Student: Which surface of the target does the binder cover?

Tutor: A mostly helical patch, with hydrophobic side chains among acidic ones, on a putative PIN-family toxin from Runella. All structures and binding effects here are computed, not measured.

Student: The target sequence is: MRARVVVLDTNIWISYFIKAKFSELVDLIIDNDLLVYSSDALIEELTEVLGRNKFSKYLTLPISDYIEFHQELVTIVKPKIKYTSSPDPKDNFLFDLTIQHKARYLVTGDRKLLALGKVENVEIISLTAFKTLVSLRNS

The starting nanobody, numbered sequentially along its chain, is: EVQLVESGGGVVQPGGSLRLSCVASRIDYSRLFVAWYRQTPGNQRDWLATIFLRRGMSYADSVKGRFTVSRDNAKNTVYLQMNSLRPEDTALYYCRDLSGLYWGQGTLVTVSS

Predicted structure:
Amino acid sequence: MRARVVVLDTNIWISYFIKAKFSELVDLIIDNDLLVYSSDALIEELTEVLGRNKFSKYLTLPISDYIEFHQELVTIVKPKIKYTSSPDPKDNFLFDLTIQHKARYLVTGDRKLLALGKVENVEIISLTAFKTLVSLRNS
Amino acid sequence: EVQLVESGGGVVQPGGSLRLSCVASRIDYSRLFVAWYRQTPGNQRDWLATIFLRRGMSYADSVKGRFTVSRDNAKNTVYLQMNSLRPEDTALYYCRDLSGLYWGQGTLVTVSS
Repeated sequence: MRARVVVLDTNIWISYFIKAKFSELVDLIIDNDLLVYSSDALIEELTEVLGRNKFSKYLTLPISDYIEFHQELVTIVKPKIKYTSSPDPKDNFLFDLTIQHKARYLVTGDRKLLALGKVENVEIISLTAFKTLVSLRNS
Repeated sequence: EVQLVESGGGVVQPGGSLRLSCVASRIDYSRLFVAWYRQTPGNQRDWLATIFLRRGMSYADSVKGRFTVSRDNAKNTVYLQMNSLRPEDTALYYCRDLSGLYWGQGTLVTVSS
């Protein structure tokens, strides 16, 4: 059942962390039996973004704790670096991750990524649309 | 949103021990992600320790080896066990569920002769 295999874009994680909504993220993943994949590249980007000065006022933990929380909720995989066609080259790693590990969904707020709609068998979907989709399946 | 209440503070001699409690208002608190902090007058709150969902813990260097965080899900409680206390551990201690945006009133720990 590939419908539960997802990747959450870095900015989705940031949004939950800076809004102090950890229980909502935990509930989304556990209650819907999601298999969330991550990689070293995603963790590197997450760490870099959390380290930016504009986010420091929202963080009440060391960055390593946010990363540990991430690692607690995901399965780490090791895709090869192959993809070159994303709208922004810094996002190529998301497609390495989603395509090689057969994610059904890439969840993102990035308008350029959303405009692609679908890449191979990976549907690119907003967080709002994704929450609605998983809610309907469980009802 | 979970309401957390700190307790267990008091006066203790240097080298002594004290156990703080952080009690959650919800009975189904099995998904509690809790961190402990302390604050001295005129300073920001300092992070001390975190307990994660699956029994992982992290500690600030200043308390590593002396403080231990633990969980009792049957009582909806997270504990901070503080050993080998020093006068510089004197502070107001807070726990916080990082799903919420609130700070409680804290519990005072005084380490003095």

Binder Arg54 hydrogen-bonds with target Glu72, and binder Ser99 with target Ser23. If the design acquires p.Arg54Lys and p.Ser99Glu, which way does binding move?

Tutor: Sharply downward, the prediction says. Lys54 keeps the Glu72 bonds and Glu99 reaches target Ala20 and Phe22, but binder Tyr37 loses a bond to target Thr60. Added negative charge may suit this spot poorly, though neither edit is isolated. The start remains the running best.

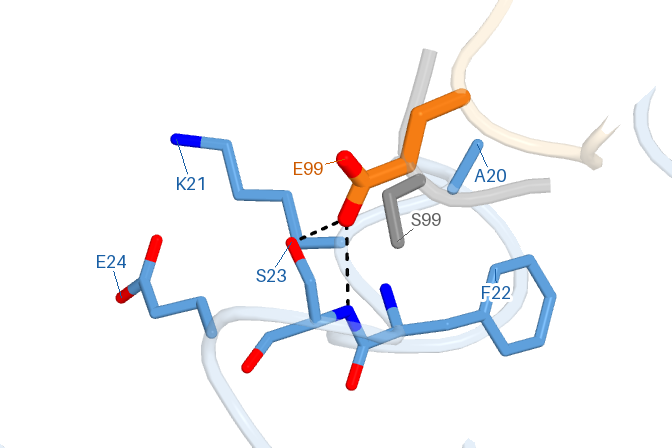
The p.Ser99Glu edit near target Phe22 and Ser23, with the old side chain gray, the new one orange and target residues blue. In every panel, a dashed line is a polar contact in that particular model; a bond that most other predictions lack is treated as absent in the text.

Student: Binder Gly56, in CDR2, has no steady target contact. True or false: p.Gly56Ser strengthens binding.

Tutor: False; predicted binding is much weaker, with no reliable docking. Perhaps the loop needs a backbone shape that glycine adopts easily.

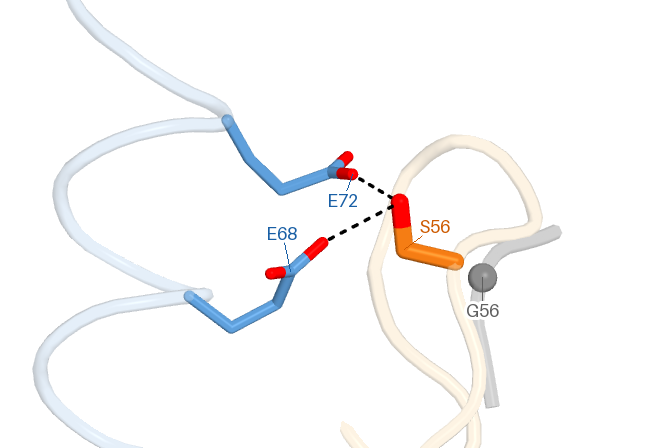
The p.Gly56Ser edit with target Glu68 and Glu72.

Student: Binder Arg55 has no stable contact, and Leu101 only grazes target Lys19 and Ala20. With p.Arg55Gly and p.Leu101Asp, is binding tightened or loosened?

Tutor: Tightened, in the model, so this becomes the running best. Gly55 brushes target Glu72, and Asp101 makes no lasting contact. Binder Arg96 gains a bond to target Thr60 as Tyr37 loses one, and Ser99 now bonds target Ser23 through its backbone. The edited residues' own contacts don't explain the gain.

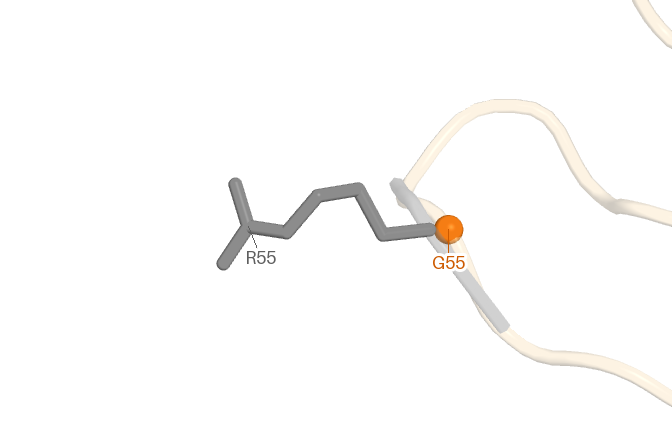
The p.Arg55Gly edit, with no target residue near enough to draw.

Student: Binder Leu53 rests on target Phe69, and its backbone bonds Glu72. Would you keep the p.Leu53Met variant or drop it?

Tutor: Keep it as the running best; predicted binding improves. Met53 retains those contacts and also lies against target Val26, Glu72 and Leu73. Its flexible chain probably fits this largely hydrophobic hollow better than branched leucine.

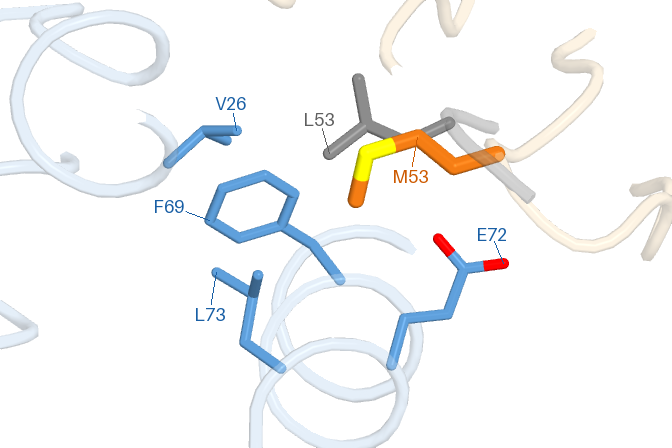
The p.Leu53Met edit among target Val26, Phe69, Glu72 and Leu73.

Student: Binder Arg54 bonds target Glu72, Leu98 touches target Leu61, and Gly100 has no steady partner. What is the expected outcome of p.Arg54Lys, p.Leu98Val and p.Gly100Asn?

Tutor: Probably improved binding, and all three carry forward. Lys54 preserves the Glu72 contacts, Val98 sits against target Phe22, and Asn100 adds a hydrogen bond to target Ser23. The CDR3 contacts may be responsible, but credit can't be divided. Lysine's success in this company casts suspicion on the earlier Glu99.

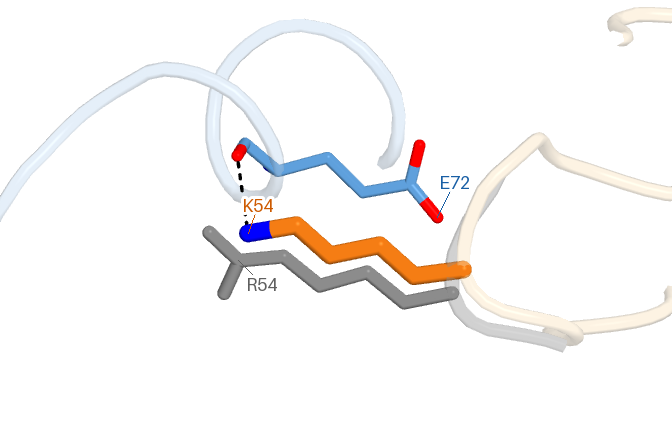
The p.Arg54Lys edit beside target Glu72.

Student: Binder Met53 now leans on target Glu72 and Leu73. If the running best acquires p.Met53Tyr, where does binding go?

Tutor: Downward, by prediction. Tyr53 touches target Val26 and Leu73 and bonds Glu72 through its backbone, but a rigid ring may fit less comfortably than methionine.

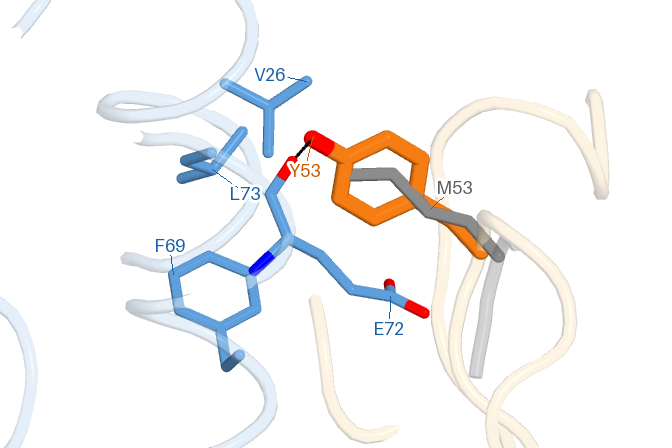
The p.Met53Tyr edit among target Val26, Phe69, Glu72 and Leu73.

Student: Binder Arg31, in CDR1, forms salt bridges with target Asp27 and Asp31 and lies against Val26 and Ile30. Lys54 bonds target Glu72. True or false: p.Arg31His with p.Lys54Pro strengthens binding.

Tutor: False; computed binding falls steeply, and no trustworthy pose emerges. Histidine is shorter and mostly uncharged, while proline has no backbone NH to donate a hydrogen bond. Either could be the cause.

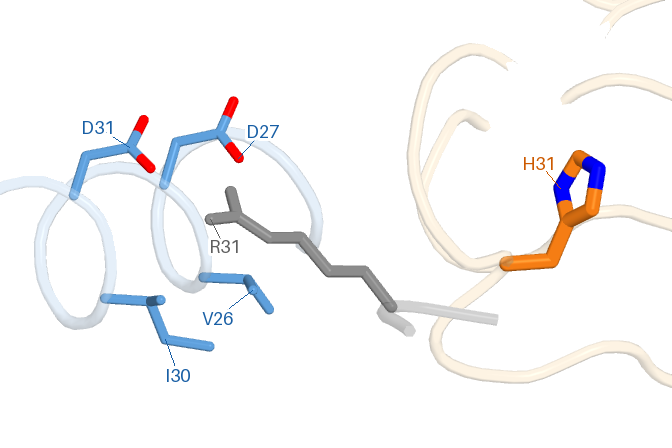
The p.Arg31His edit, laid onto the earlier design's pose, with target Val26, Asp27, Ile30 and Asp31.

Student: Binder Ser58 hydrogen-bonds to target Asp65. Does p.Ser58Gln tighten or loosen binding?

Tutor: It loosens it greatly, in the model. Gln58 touches Asp65 without bonding, and binder Met53 stops resting on target Glu72. A short hydroxyl side chain seems to have the reach this aspartate needs.

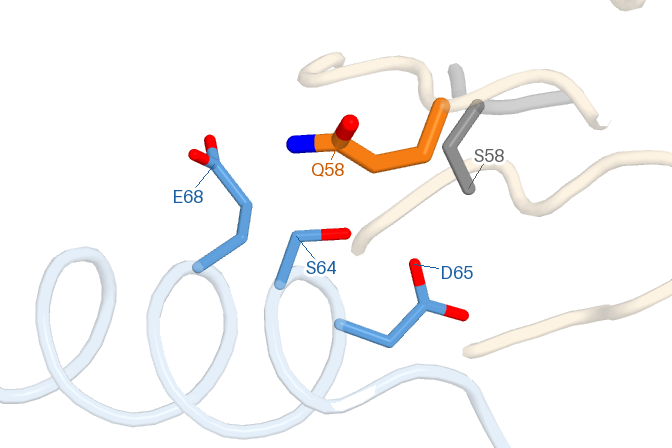
The p.Ser58Gln edit near target Ser64, Asp65 and Glu68.

Student: Back to binder Met53, against target Glu72 and Leu73. Keep or drop the p.Met53His variant?

Tutor: Drop it; predicted binding suffers badly. His53 scarcely reaches Glu72, and binder Arg31 comes off target Ile30. A polar ring is probably a poor partner for the hydrophobic hollow.

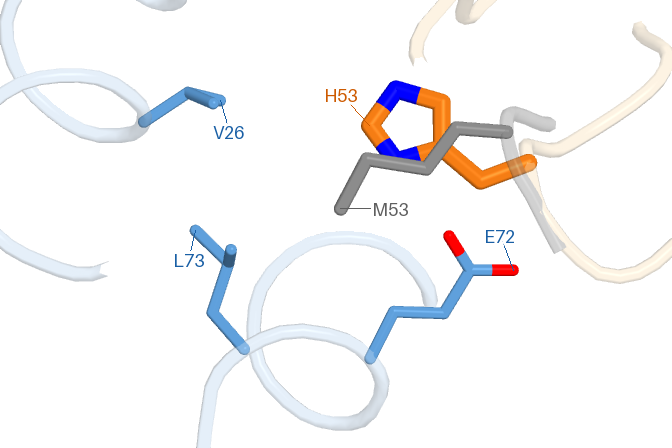
The p.Met53His edit near target Val26, Glu72 and Leu73.

Student: Binder Thr50 touches and hydrogen-bonds to target Asp65. What is expected of p.Thr50Arg?

Tutor: Greatly diminished predicted binding, with no dependable placement on the target. Arginine complements aspartate's charge, but it probably lacks room where threonine already makes direct contact.

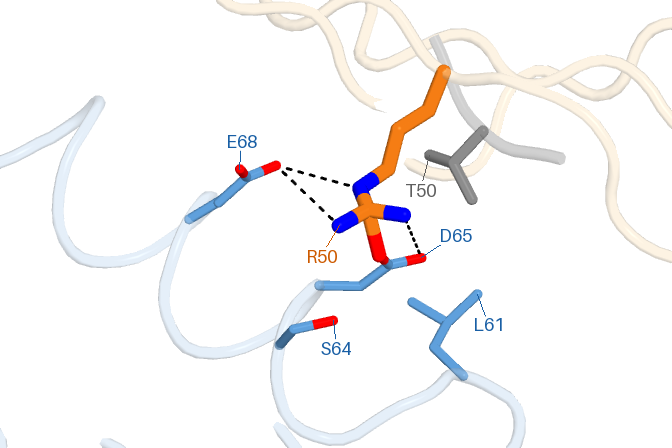
The p.Thr50Arg edit near target Leu61, Ser64, Asp65 and Glu68.

Student: Binder Lys54 lies against target Glu72, bonding through its own backbone and to the glutamate's backbone. Which way would p.Lys54Tyr move binding?

Tutor: Down, according to the model. Tyr54 keeps the packing and its own backbone bond, but loses the bond to the target's backbone. That loss, or the missing positive charge, may explain the decline.

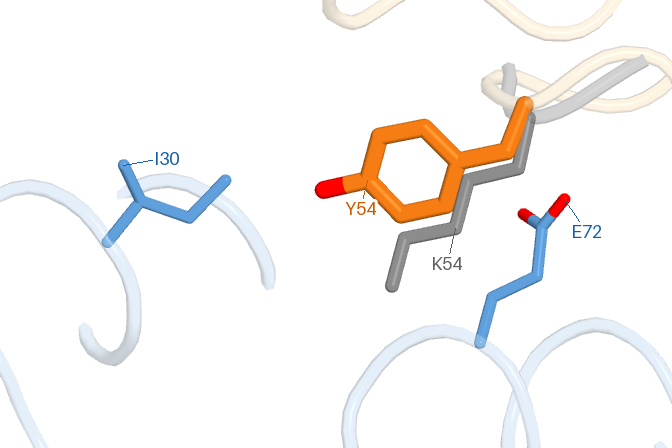
The p.Lys54Tyr edit with target Ile30 and Glu72.

Student: Binder Phe52 spans target Asp65, Glu68 and Glu72, Lys54 bonds Glu72, and Ser99 touches and bonds target Ser23. True or false: p.Phe52Leu, p.Lys54Asn and p.Ser99Asn together strengthen binding.

Tutor: False; modelled binding gets far weaker. Leu52 trades Asp65 for target Phe69, Asn54 misses Glu72's backbone, and Asn99 keeps its backbone bonds but no longer nestles against Ser23. Binder Arg31, Met53 and Asn100 also lose contacts, suggesting widespread loosening that can't be pinned on one edit.

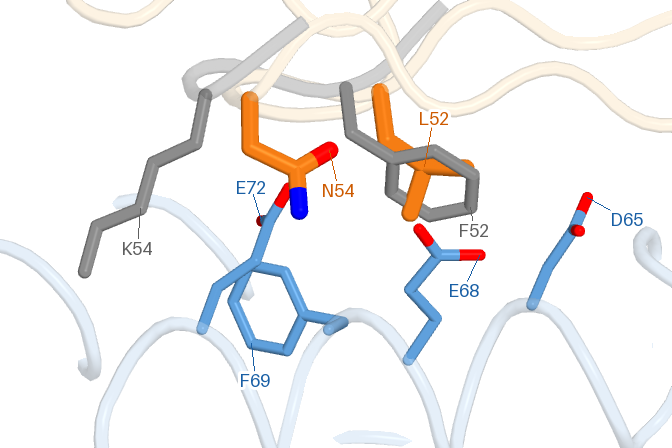
The p.Phe52Leu and p.Lys54Asn edits with target Asp65, Glu68, Phe69 and Glu72.

Student: Binder Phe33 meets target Phe22 and Phe69, Phe52 covers the three acidic residues, and Arg96 bonds target Thr60. Is binding tightened or loosened by p.Phe33Trp, p.Phe52His and p.Arg96Asn?

Tutor: Loosened, the prediction suggests. Trp33 adds contact with target Leu61 and His52 gains a bond to target Asp65, but Asn96 lets go of Thr60. That loss may outweigh the gains, though the edits aren't separated.

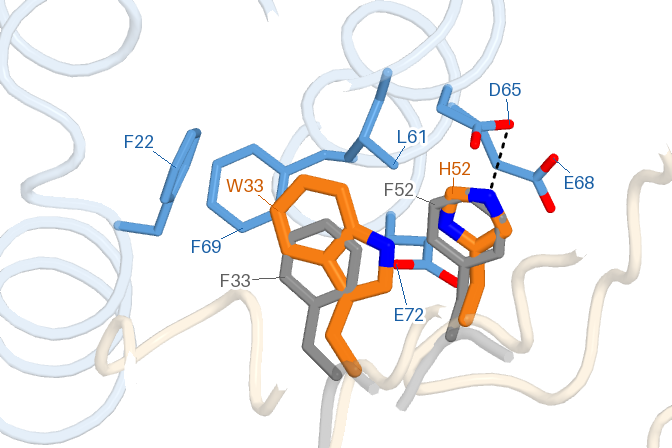
The p.Phe33Trp and p.Phe52His edits with target Phe22, Leu61, Asp65 and Phe69.

Student: Would you keep or drop p.Met53Phe, again replacing the binder side chain that rests on target Glu72 and Leu73?

Tutor: Drop it; computed binding suffers. Phe53 touches both, plus target Val26 and Phe69, so more contacts needn't mean a better fit. All three rings tried here trail methionine, which suggests that flexibility matters.

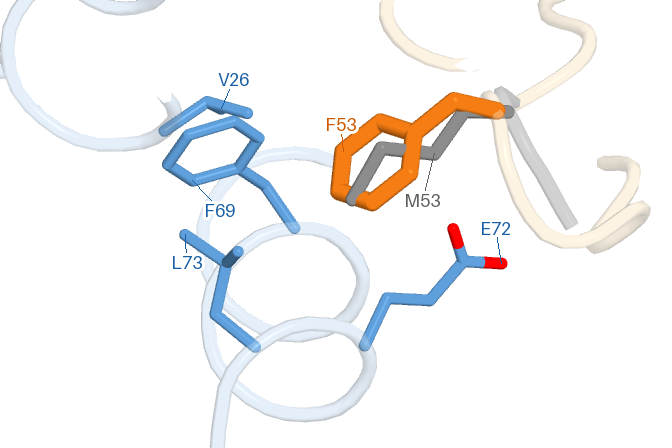
The p.Met53Phe edit among target Val26, Phe69, Glu72 and Leu73.

Student: Binder Lys54 bonds target Glu72, and Ser58 bonds target Asp65. What is the expected outcome of p.Lys54Ala with p.Ser58Gly?

Tutor: Much poorer predicted binding. Ala54 keeps its own backbone bond but loses the one to Glu72's backbone, Gly58 makes no steady contact, and binder Met53 leaves target Leu73. Both lost bonds plausibly contribute.

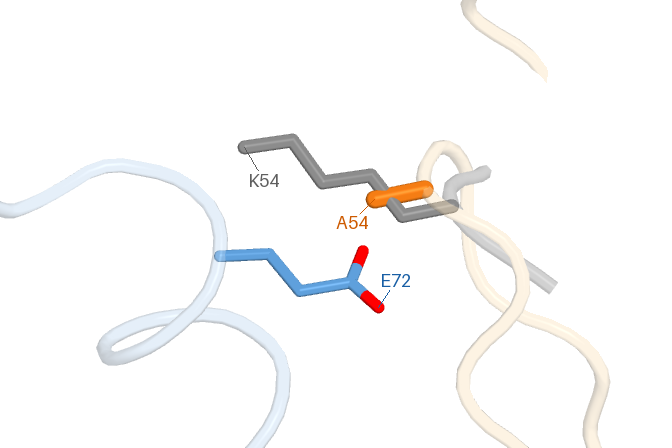
The p.Lys54Ala edit beside target Glu72.

Student: Binder Phe52 lies across target Asp65, Glu68 and Glu72, with Lys54 bonded to Glu72. If the running best acquires p.Phe52Arg and p.Lys54Asn, which way does binding move?

Tutor: Far downward, in the model. Arg52 forms a salt bridge with Asp65 and touches Glu68, while Asn54 bonds only Glu72's side chain. Binder Phe33, Met53 and Ser99 each lose a contact. The salt bridge apparently can't offset these losses, whichever edit causes them.

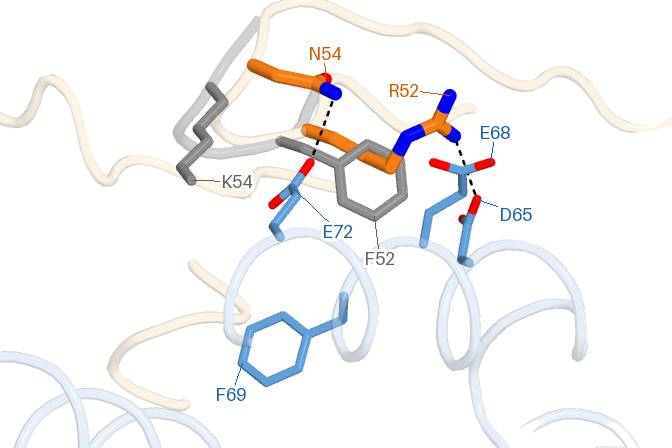
The p.Phe52Arg and p.Lys54Asn edits with target Asp65, Glu68, Phe69 and Glu72.

Student: Which design is best overall?

Tutor: The one carrying p.Leu53Met, p.Arg54Lys, p.Arg55Gly, p.Leu98Val, p.Gly100Asn and p.Leu101Asp. It is predicted to bind far better than the start, with a confidently modelled interface.

Its sequence is: EVQLVESGGGVVQPGGSLRLSCVASRIDYSRLFVAWYRQTPGNQRDWLATIFMKGGMSYADSVKGRFTVSRDNAKNTVYLQMNSLRPEDTALYYCRDVSNDYWGQGTLVTVSS

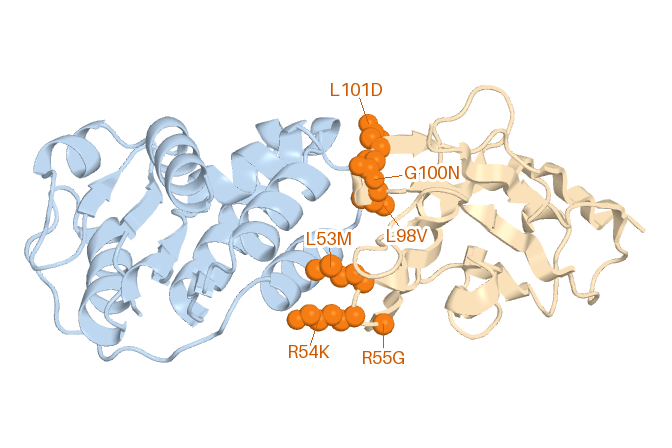
The whole final complex, with the target pale blue, the binder pale orange and side chains that differ from the start as orange spheres.

Student: What does this target want from a binder?

Tutor: The predictions favor flexible, hydrophobic methionine at binder position 53, against target Glu72 and Leu73, and a long basic residue at 54 that can bond Glu72's backbone. They favor small hydroxyl side chains at 50 and 58 for target Asp65, and glycine at 56.

With less certainty, since these positions change only alongside others, they favor binder Arg31 for target Asp27 and Asp31, Phe33 and Val98 for target Phe22, and Phe52 across the acidic helix face. The same goes for binder Arg96 at target Thr60, and Ser99 and Asn100 at target Ser23.

They argue against rings at 53, tyrosine at 54 and long side chains at 50 or 58. Even on this acidic surface, added positive charge seems to be no substitute for fit.